Researcher: The target is a PapB/FocB family fimbrial expression transcriptional regulator: MSSLLNGGKMFLHLRPGEVSDEMFYSLIDLSSIRSEKVVNALRDHFVESKRRVDVCSKYNVNPGYLSIKIKELQGINSKAINYYQHYNQKMGVTKIS
The starting design is a 93-residue minibinder: MSEEERRKKMRLKMALHNLTPTIDNPNATDEDLERVLESMQRIARELGVEEKPLIQRIVRMFLKARSKEQKVLALIYLYVALYFAIEEKYPDN

A model of the two together, with the target as the first chain:
């Protein structure tokens, strides 16, 4: 964790084309995003490496709105890492009583 | 919550915690990470959440991952999901 997350920073950022379907839908499940057209646009972007302008045109999604939802999924990934680190710290000092 | 439930909660949280040195180890092998996944799947079964769609998706994310980094990320997602499942099953009030 510390060397992977502190030194690399590689996985704090979701890269288009490096997000599998299973990873993508896990992030959607953890989000409040439910609109079919928005989910499809985000999938094309993260899983299929389609450009934001192209997915916005294809699915009639406002580019500003899509940018907000991209940031939301990025934030869920970052929050999962933060929760992981936080709960490790709590368990490291846990004592019975 | 009963004293028995408190002990079970703590045992499950410690079982998760004991997996983190392997998750955090940059030299962990794919086999090491697979053993962590198996341990997390046993925890999920004990919590009754193994069949939940989110848990199943994260397990598939691990199995289909093409890099060790993606496997580690799947384990981090699974860790967090199981931590919250423990808290939900054994709430502190």
């Amino acid at each position: 964790m510390s060397s992977l997350l502190n030194g690399g920073k590689m996985f704090l950022h979701l890269r288009p084309g490096e997000v599998s379907d299973e990873m993508f839908y896990s992030l959607i499940d953890l989000s409040s995003i439910r609109s079919e057209k928005v989910v499809n646009a985000l999938r094309d972007h993260f899983v299929e490496s389609k450009r934001r302008v192209d997915v916005c045109s294809k699915y009639n999604v406002n580019p500003g709105y899509l940018s907000i939802k991209i940031k939301e999924l990025q934030g869920i990934n970052s929050k999962a890492i933060n929760y992981y680190q936080h709960y490790n710290q709590k368990m490291g000092v846990t004592k019975i009583s | 919550m009963s004293e028995e439930e408190r002990r079970k909660k703590m045992r499950l949280k410690m079982a998760l915690h004991n997996l983190t040195p392997t998750i955090d180890n940059p030299n962990a092998t794919d086999e090491d990470l697979e053993r962590v996944l198996e341990s997390m799947q046993r925890i999920a079964r004990e919590l009754g959440v193994e069949e939940k769609p989110l848990i199943q998706r994260i397990v598939r994310m691990f199995l289909k991952a093409r890099s060790k980094e993606q496997k580690v990320l799947a384990l981090i997602y699974l860790y967090v999901a199981l931590y919250f499942a423990i808290e939900e099953k054994y709430p502190d009030n």
How does it sit?

Modeller: Binder helix 1 lies against target Tyr84, Asn88 and Met91, helix 3 runs past the target's acidic Glu22 and Asp29, and helix 4 covers a largely hydrophobic surface. All structures and outcomes here are computed, not measured. Each step makes replacements in the incumbent, the best binder so far.

Researcher: Binder Arg57 in helix 3 touches target Tyr25 and salt-bridges Asp29. True or false: R57K would outperform the incumbent.

Modeller: False, they are predicted to tie. Lysine keeps both partners and the salt bridge, so it seems an equivalent substitute.

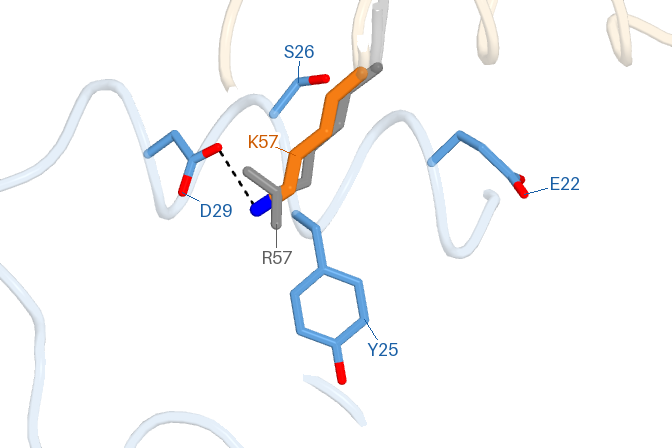
R57K, with the old side chain gray, the new one orange, and target Glu22, Tyr25, Ser26 and Asp29 blue. Dashes in these pictures mark polar contacts in a single prediction; only those that persist from model to model count as bonds in the text.

Researcher: Binder Met14 in helix 1 rests on target Met91. Any binding benefit from M14Q?

Modeller: No predicted benefit, no harm. Glutamine only grazes target Met91 and Lys95, suggesting the methionine contact is dispensable.

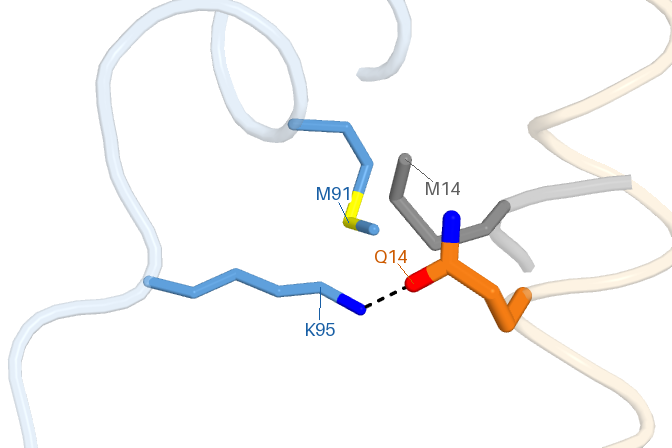
M14Q with target Met91 and Lys95.

Researcher: Binder Asp24 in helix 1 touches and hydrogen-bonds to target Tyr84. Is D24R bad news?

Modeller: Yes, predicted binding suffers. Arginine still meets that tyrosine but loses the hydrogen bond, probably because it cannot accept one from the hydroxyl. Binder His17 also leaves target Asn88.

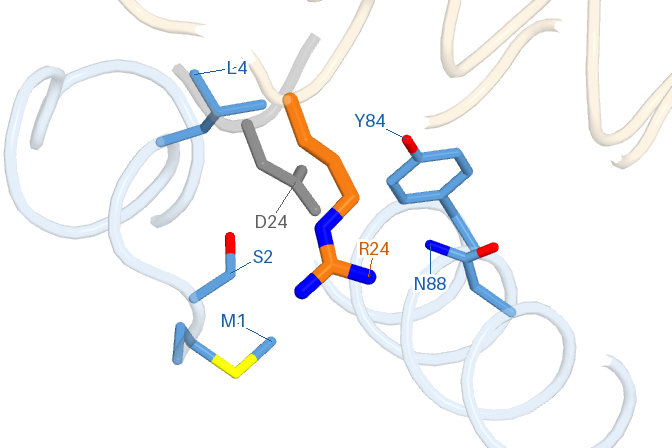
D24R with target Leu4, Tyr84 and Asn88.

Researcher: Binder Pro26, in a loop, brushes target Ser3. Which way does affinity move with P26A?

Modeller: Nowhere, in the prediction. Alanine has no lasting target contact, and although contacts shift elsewhere, the position looks peripheral.

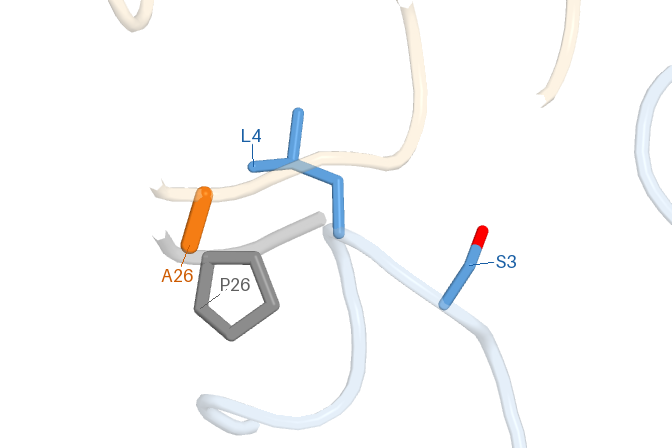
P26A with target Ser3 and Leu4.

Researcher: In helix 4, binder Ile76 meets target Ile81 and Tyr84, and binder Phe84 meets target Tyr83. Is I76W/F84K neutral?

Modeller: No, it is predicted to be severely detrimental, with no reliable bound arrangement. Tryptophan may crowd the interface, or lysine may suit an aromatic contact poorly; their effects cannot be separated.

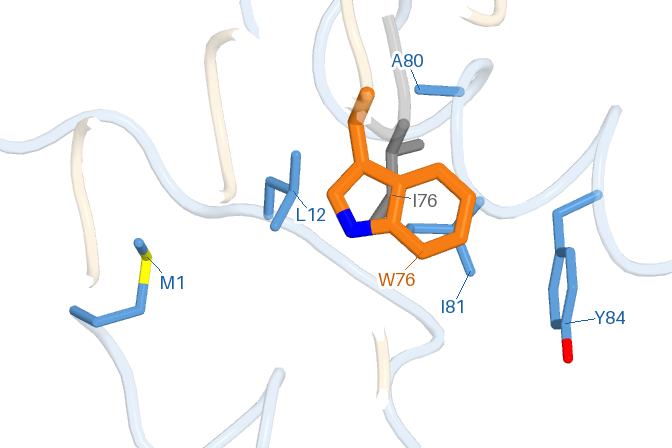
I76W with target Ala80, Ile81 and Tyr84.

Researcher: In helix 3, binder Leu54 touches target Ser26 and Leu30, and binder Lys64 salt-bridges target Glu22. How does L54T/K64E compare with the incumbent?

Modeller: Its predicted affinity falls short. Threonine trades leucine's packing for contact and a hydrogen bond with target Asp29, while the new glutamate lies near target Glu22. Lost packing and charge repulsion could both contribute.

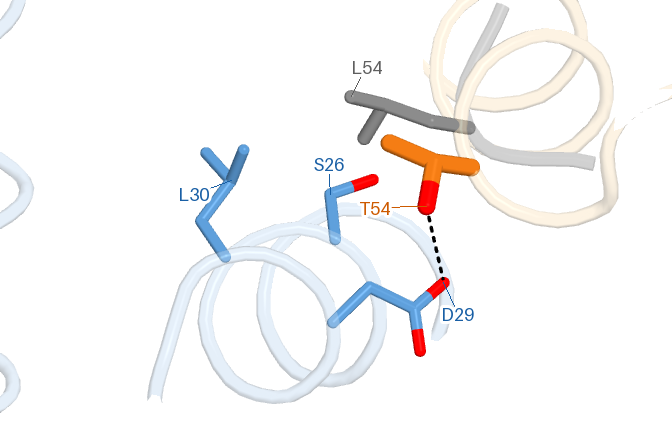
L54T with target Ser26, Asp29 and Leu30.

Researcher: Back to binder Arg57, against target Tyr25 and Asp29. True or false: R57H would outperform the incumbent.

Modeller: True, as modelled, and it becomes the incumbent. Histidine lies against target Tyr25 and Ser26 and hydrogen-bonds to Asp29. Its compact ring may fit better than a long, charged arginine or lysine, despite some contacts lost elsewhere.

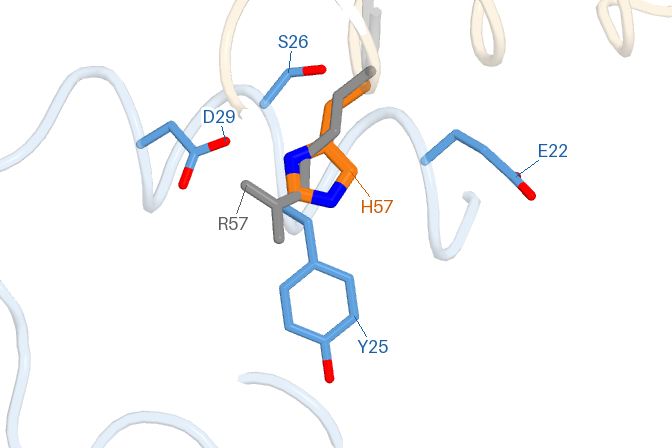
R57H with target Tyr25, Ser26 and Asp29.

Researcher: Binder Asn25, in a loop, has no stable target contact, while Met61 in helix 3 rests on target Glu22 and Met23. Any benefit from N25M/M61E?

Modeller: None, it is a major predicted liability, leaving no dependable pose. Placing glutamate beside an acidic residue and a hydrophobic one is a plausible cause, though the loop replacement may contribute.

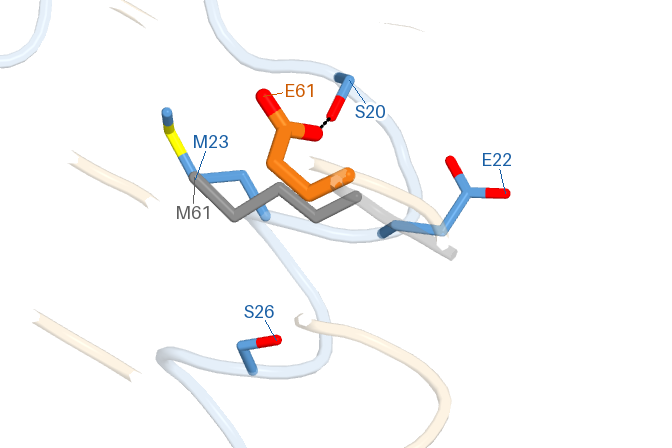
M61E with target Glu22 and Met23.

Researcher: Binder Ile23 in helix 1 touches target Tyr84. Binder Tyr77 in helix 4 contacts target Met23, Ser26, Leu27 and Ala80 and hydrogen-bonds to Asn77. Is I23V/Y77A bad news?

Modeller: Yes, predicted binding suffers badly, and the binder's placement becomes uncertain. Removing the tyrosine ring probably leaves a cavity, but this step does not isolate that effect.

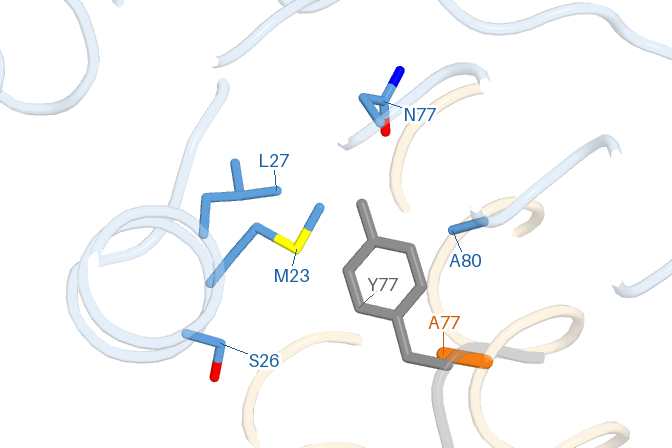
Y77A with target Met23, Leu27, Asn77 and Ala80.

Researcher: Binder Leu33 in helix 2 lacks a steady target partner, and Val72 in helix 4 touches target Leu4. Where does affinity go with L33V/V72I?

Modeller: It is expected to stay put. Binder Val33 gains no partner and Ile72 keeps the same one, consistent with conservative hydrophobic swaps.

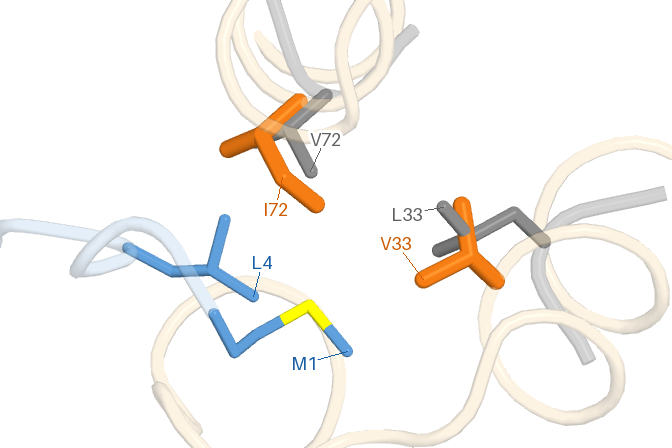
V72I and L33V with target Met1 and Leu4.

Researcher: Binder Glu87 in helix 4 makes no persistent target contact. Is E87L neutral?

Modeller: Yes, neutral in the prediction. Leucine finds no partner either, so its hydrophobic surface apparently goes unused.

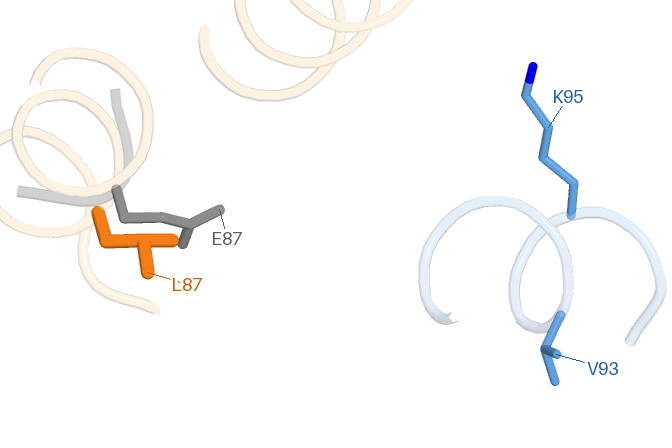
E87L with target Val93 and Lys95.

Researcher: Binder Met61 still lies against target Glu22 and Met23. How does M61I compare with the incumbent?

Modeller: It falls far short in predicted affinity, with no trustworthy pose to explain why. Hydrophobicity alone seems insufficient; isoleucine branches near the backbone and may lack the necessary reach.

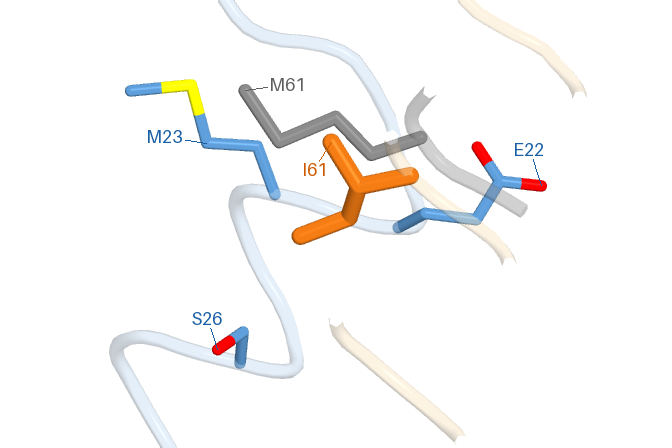
M61I with target Glu22, Met23 and Ser26.

Researcher: Binder Tyr83 in helix 4 leans on target Tyr87. True or false: Y83W would outperform the incumbent.

Modeller: False, a computed tie. Tryptophan keeps that contact and reaches target Met91, and helix 1 gains contacts too. Why these bring no benefit is unclear.

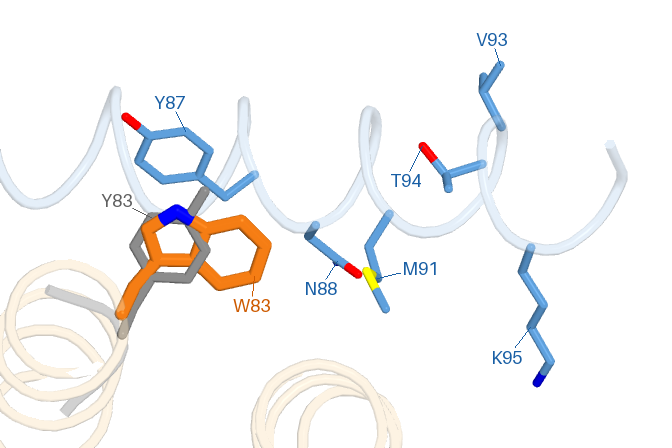
Y83W with target Tyr87, Asn88 and Met91.

Researcher: In helix 4, binder Glu69 touches target Met10 and Phe11, while binder Tyr77 sits among target Met23, Ser26, Leu27 and Ala80, hydrogen-bonded to Asn77. Any benefit from E69K/Y77H?

Modeller: None, it is a large predicted liability. Lysine touches target Phe11 and Leu12, hydrogen-bonds to the Phe11 backbone and salt-bridges Glu18. Histidine keeps the bond to target Asn77 but loses Ser26 and Leu27. That lost packing may outweigh the gains, though either replacement could be responsible.

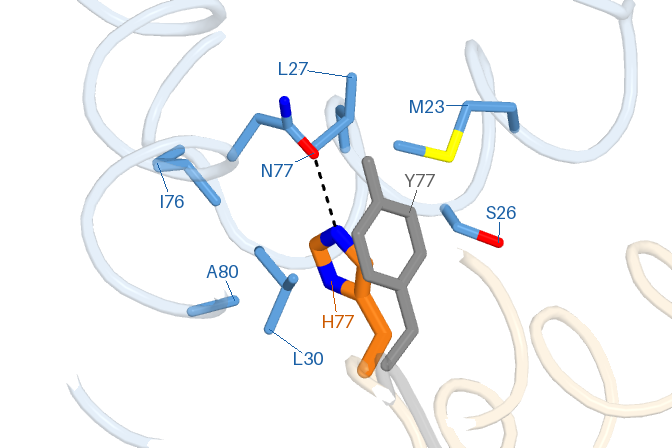
Y77H with target Met23, Ser26, Leu27 and Asn77.

Researcher: Binder Lys64 touches and salt-bridges target Glu22. Is K64D bad news?

Modeller: Yes, modelled binding weakens. Aspartate puts a negative charge near that glutamate, likely turning attraction into repulsion, as K64E may also do.

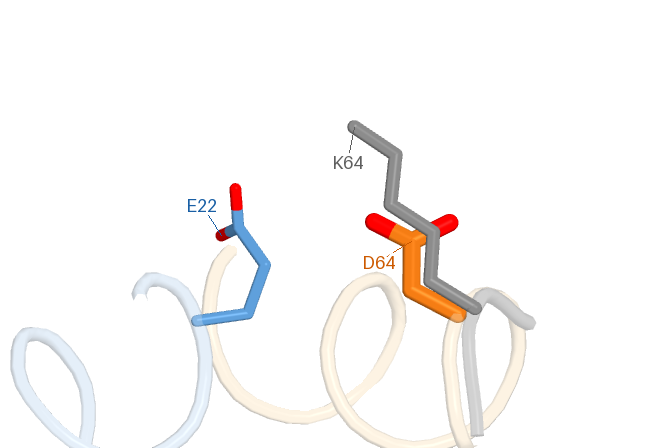
K64D with target Glu22.

Researcher: Binder Met61 again, on target Glu22 and Met23. Which way does affinity move with M61W?

Modeller: Upward, by prediction, so it joins R57H in the incumbent. Tryptophan keeps both partners, while some helix 4 contacts lapse. Its broad ring may cover this patch better than methionine, without glutamate's charge or isoleucine's early branch.

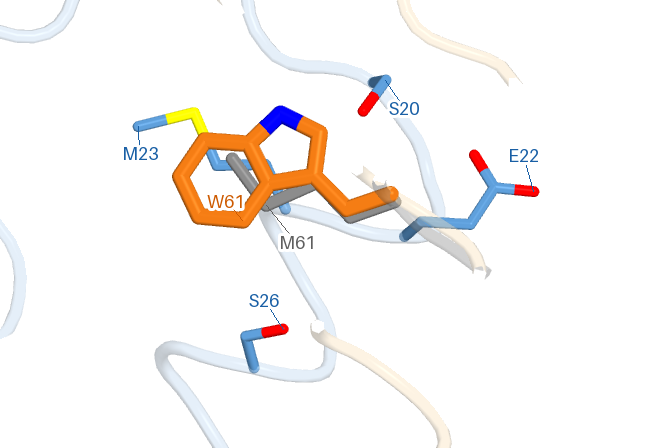
M61W with target Glu22, Met23 and Ser26.

Researcher: Binder Leu73 in helix 4 nestles against target Phe11 and Ile81. Is L73Q neutral?

Modeller: No, it is predicted to be detrimental. Glutamine keeps target Phe11 but loses Ile81; a polar amide probably suits this greasy patch poorly.

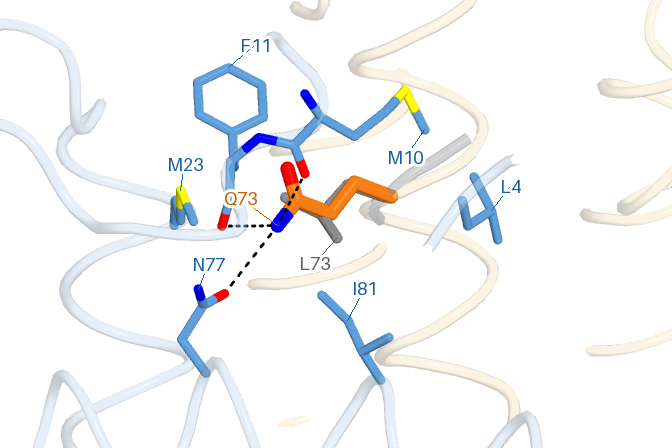
L73Q with target Phe11 and Ile81.

Researcher: Binder Ile76 now touches target Tyr84, and binder Tyr83 touches target Tyr87. How does I76A/Y83T compare with the incumbent?

Modeller: It outperforms it in predicted affinity and is carried forward. Alanine keeps target Tyr84, threonine meets target Tyr83 and Tyr87, and binder Val72 gains target Leu5. Smaller side chains may let helix 4 settle better, though neither earns the credit alone.

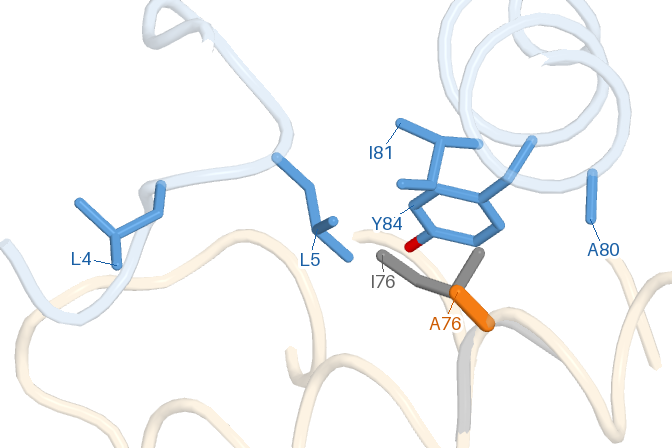
I76A with target Leu5, Ile81 and Tyr84.

Researcher: Which design is best overall?

Modeller: The one carrying R57H/M61W/I76A/Y83T, predicted to bind far better than the start, with a confidently modelled interface: MSEEERRKKMRLKMALHNLTPTIDNPNATDEDLERVLESMQRIARELGVEEKPLIQHIVRWFLKARSKEQKVLALAYLYVALTFAIEEKYPDN

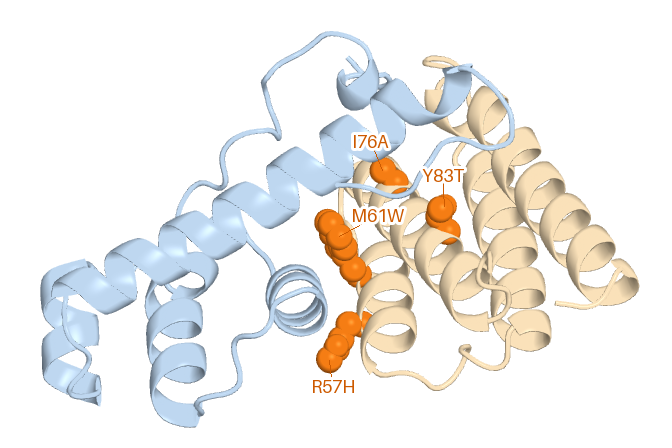
The final complex, target pale blue and binder pale orange, with the R57H/M61W/I76A/Y83T side chains as orange spheres.

Researcher: What does this target want from a binder?

Modeller: On binder helix 3, the predictions favor histidine at 57 beside target Tyr25 and Asp29, a broad aromatic at 61 over target Glu22 and Met23, and a positive charge at 64 facing that glutamate.

On helix 4, they favor hydrophobic Leu73 against target Phe11 and Ile81. Paired replacements also support keeping binder Tyr77 and using small residues at 76 and 83 together. On helix 1, they favor Asp24 as a hydrogen-bond partner for target Tyr84.

They disfavor acid at binder position 64, isoleucine at 61, glutamine at 73 and arginine at 24. Acid at 61, bulk at 76 and lysine at 84 are suspect too, though each appears only alongside another replacement.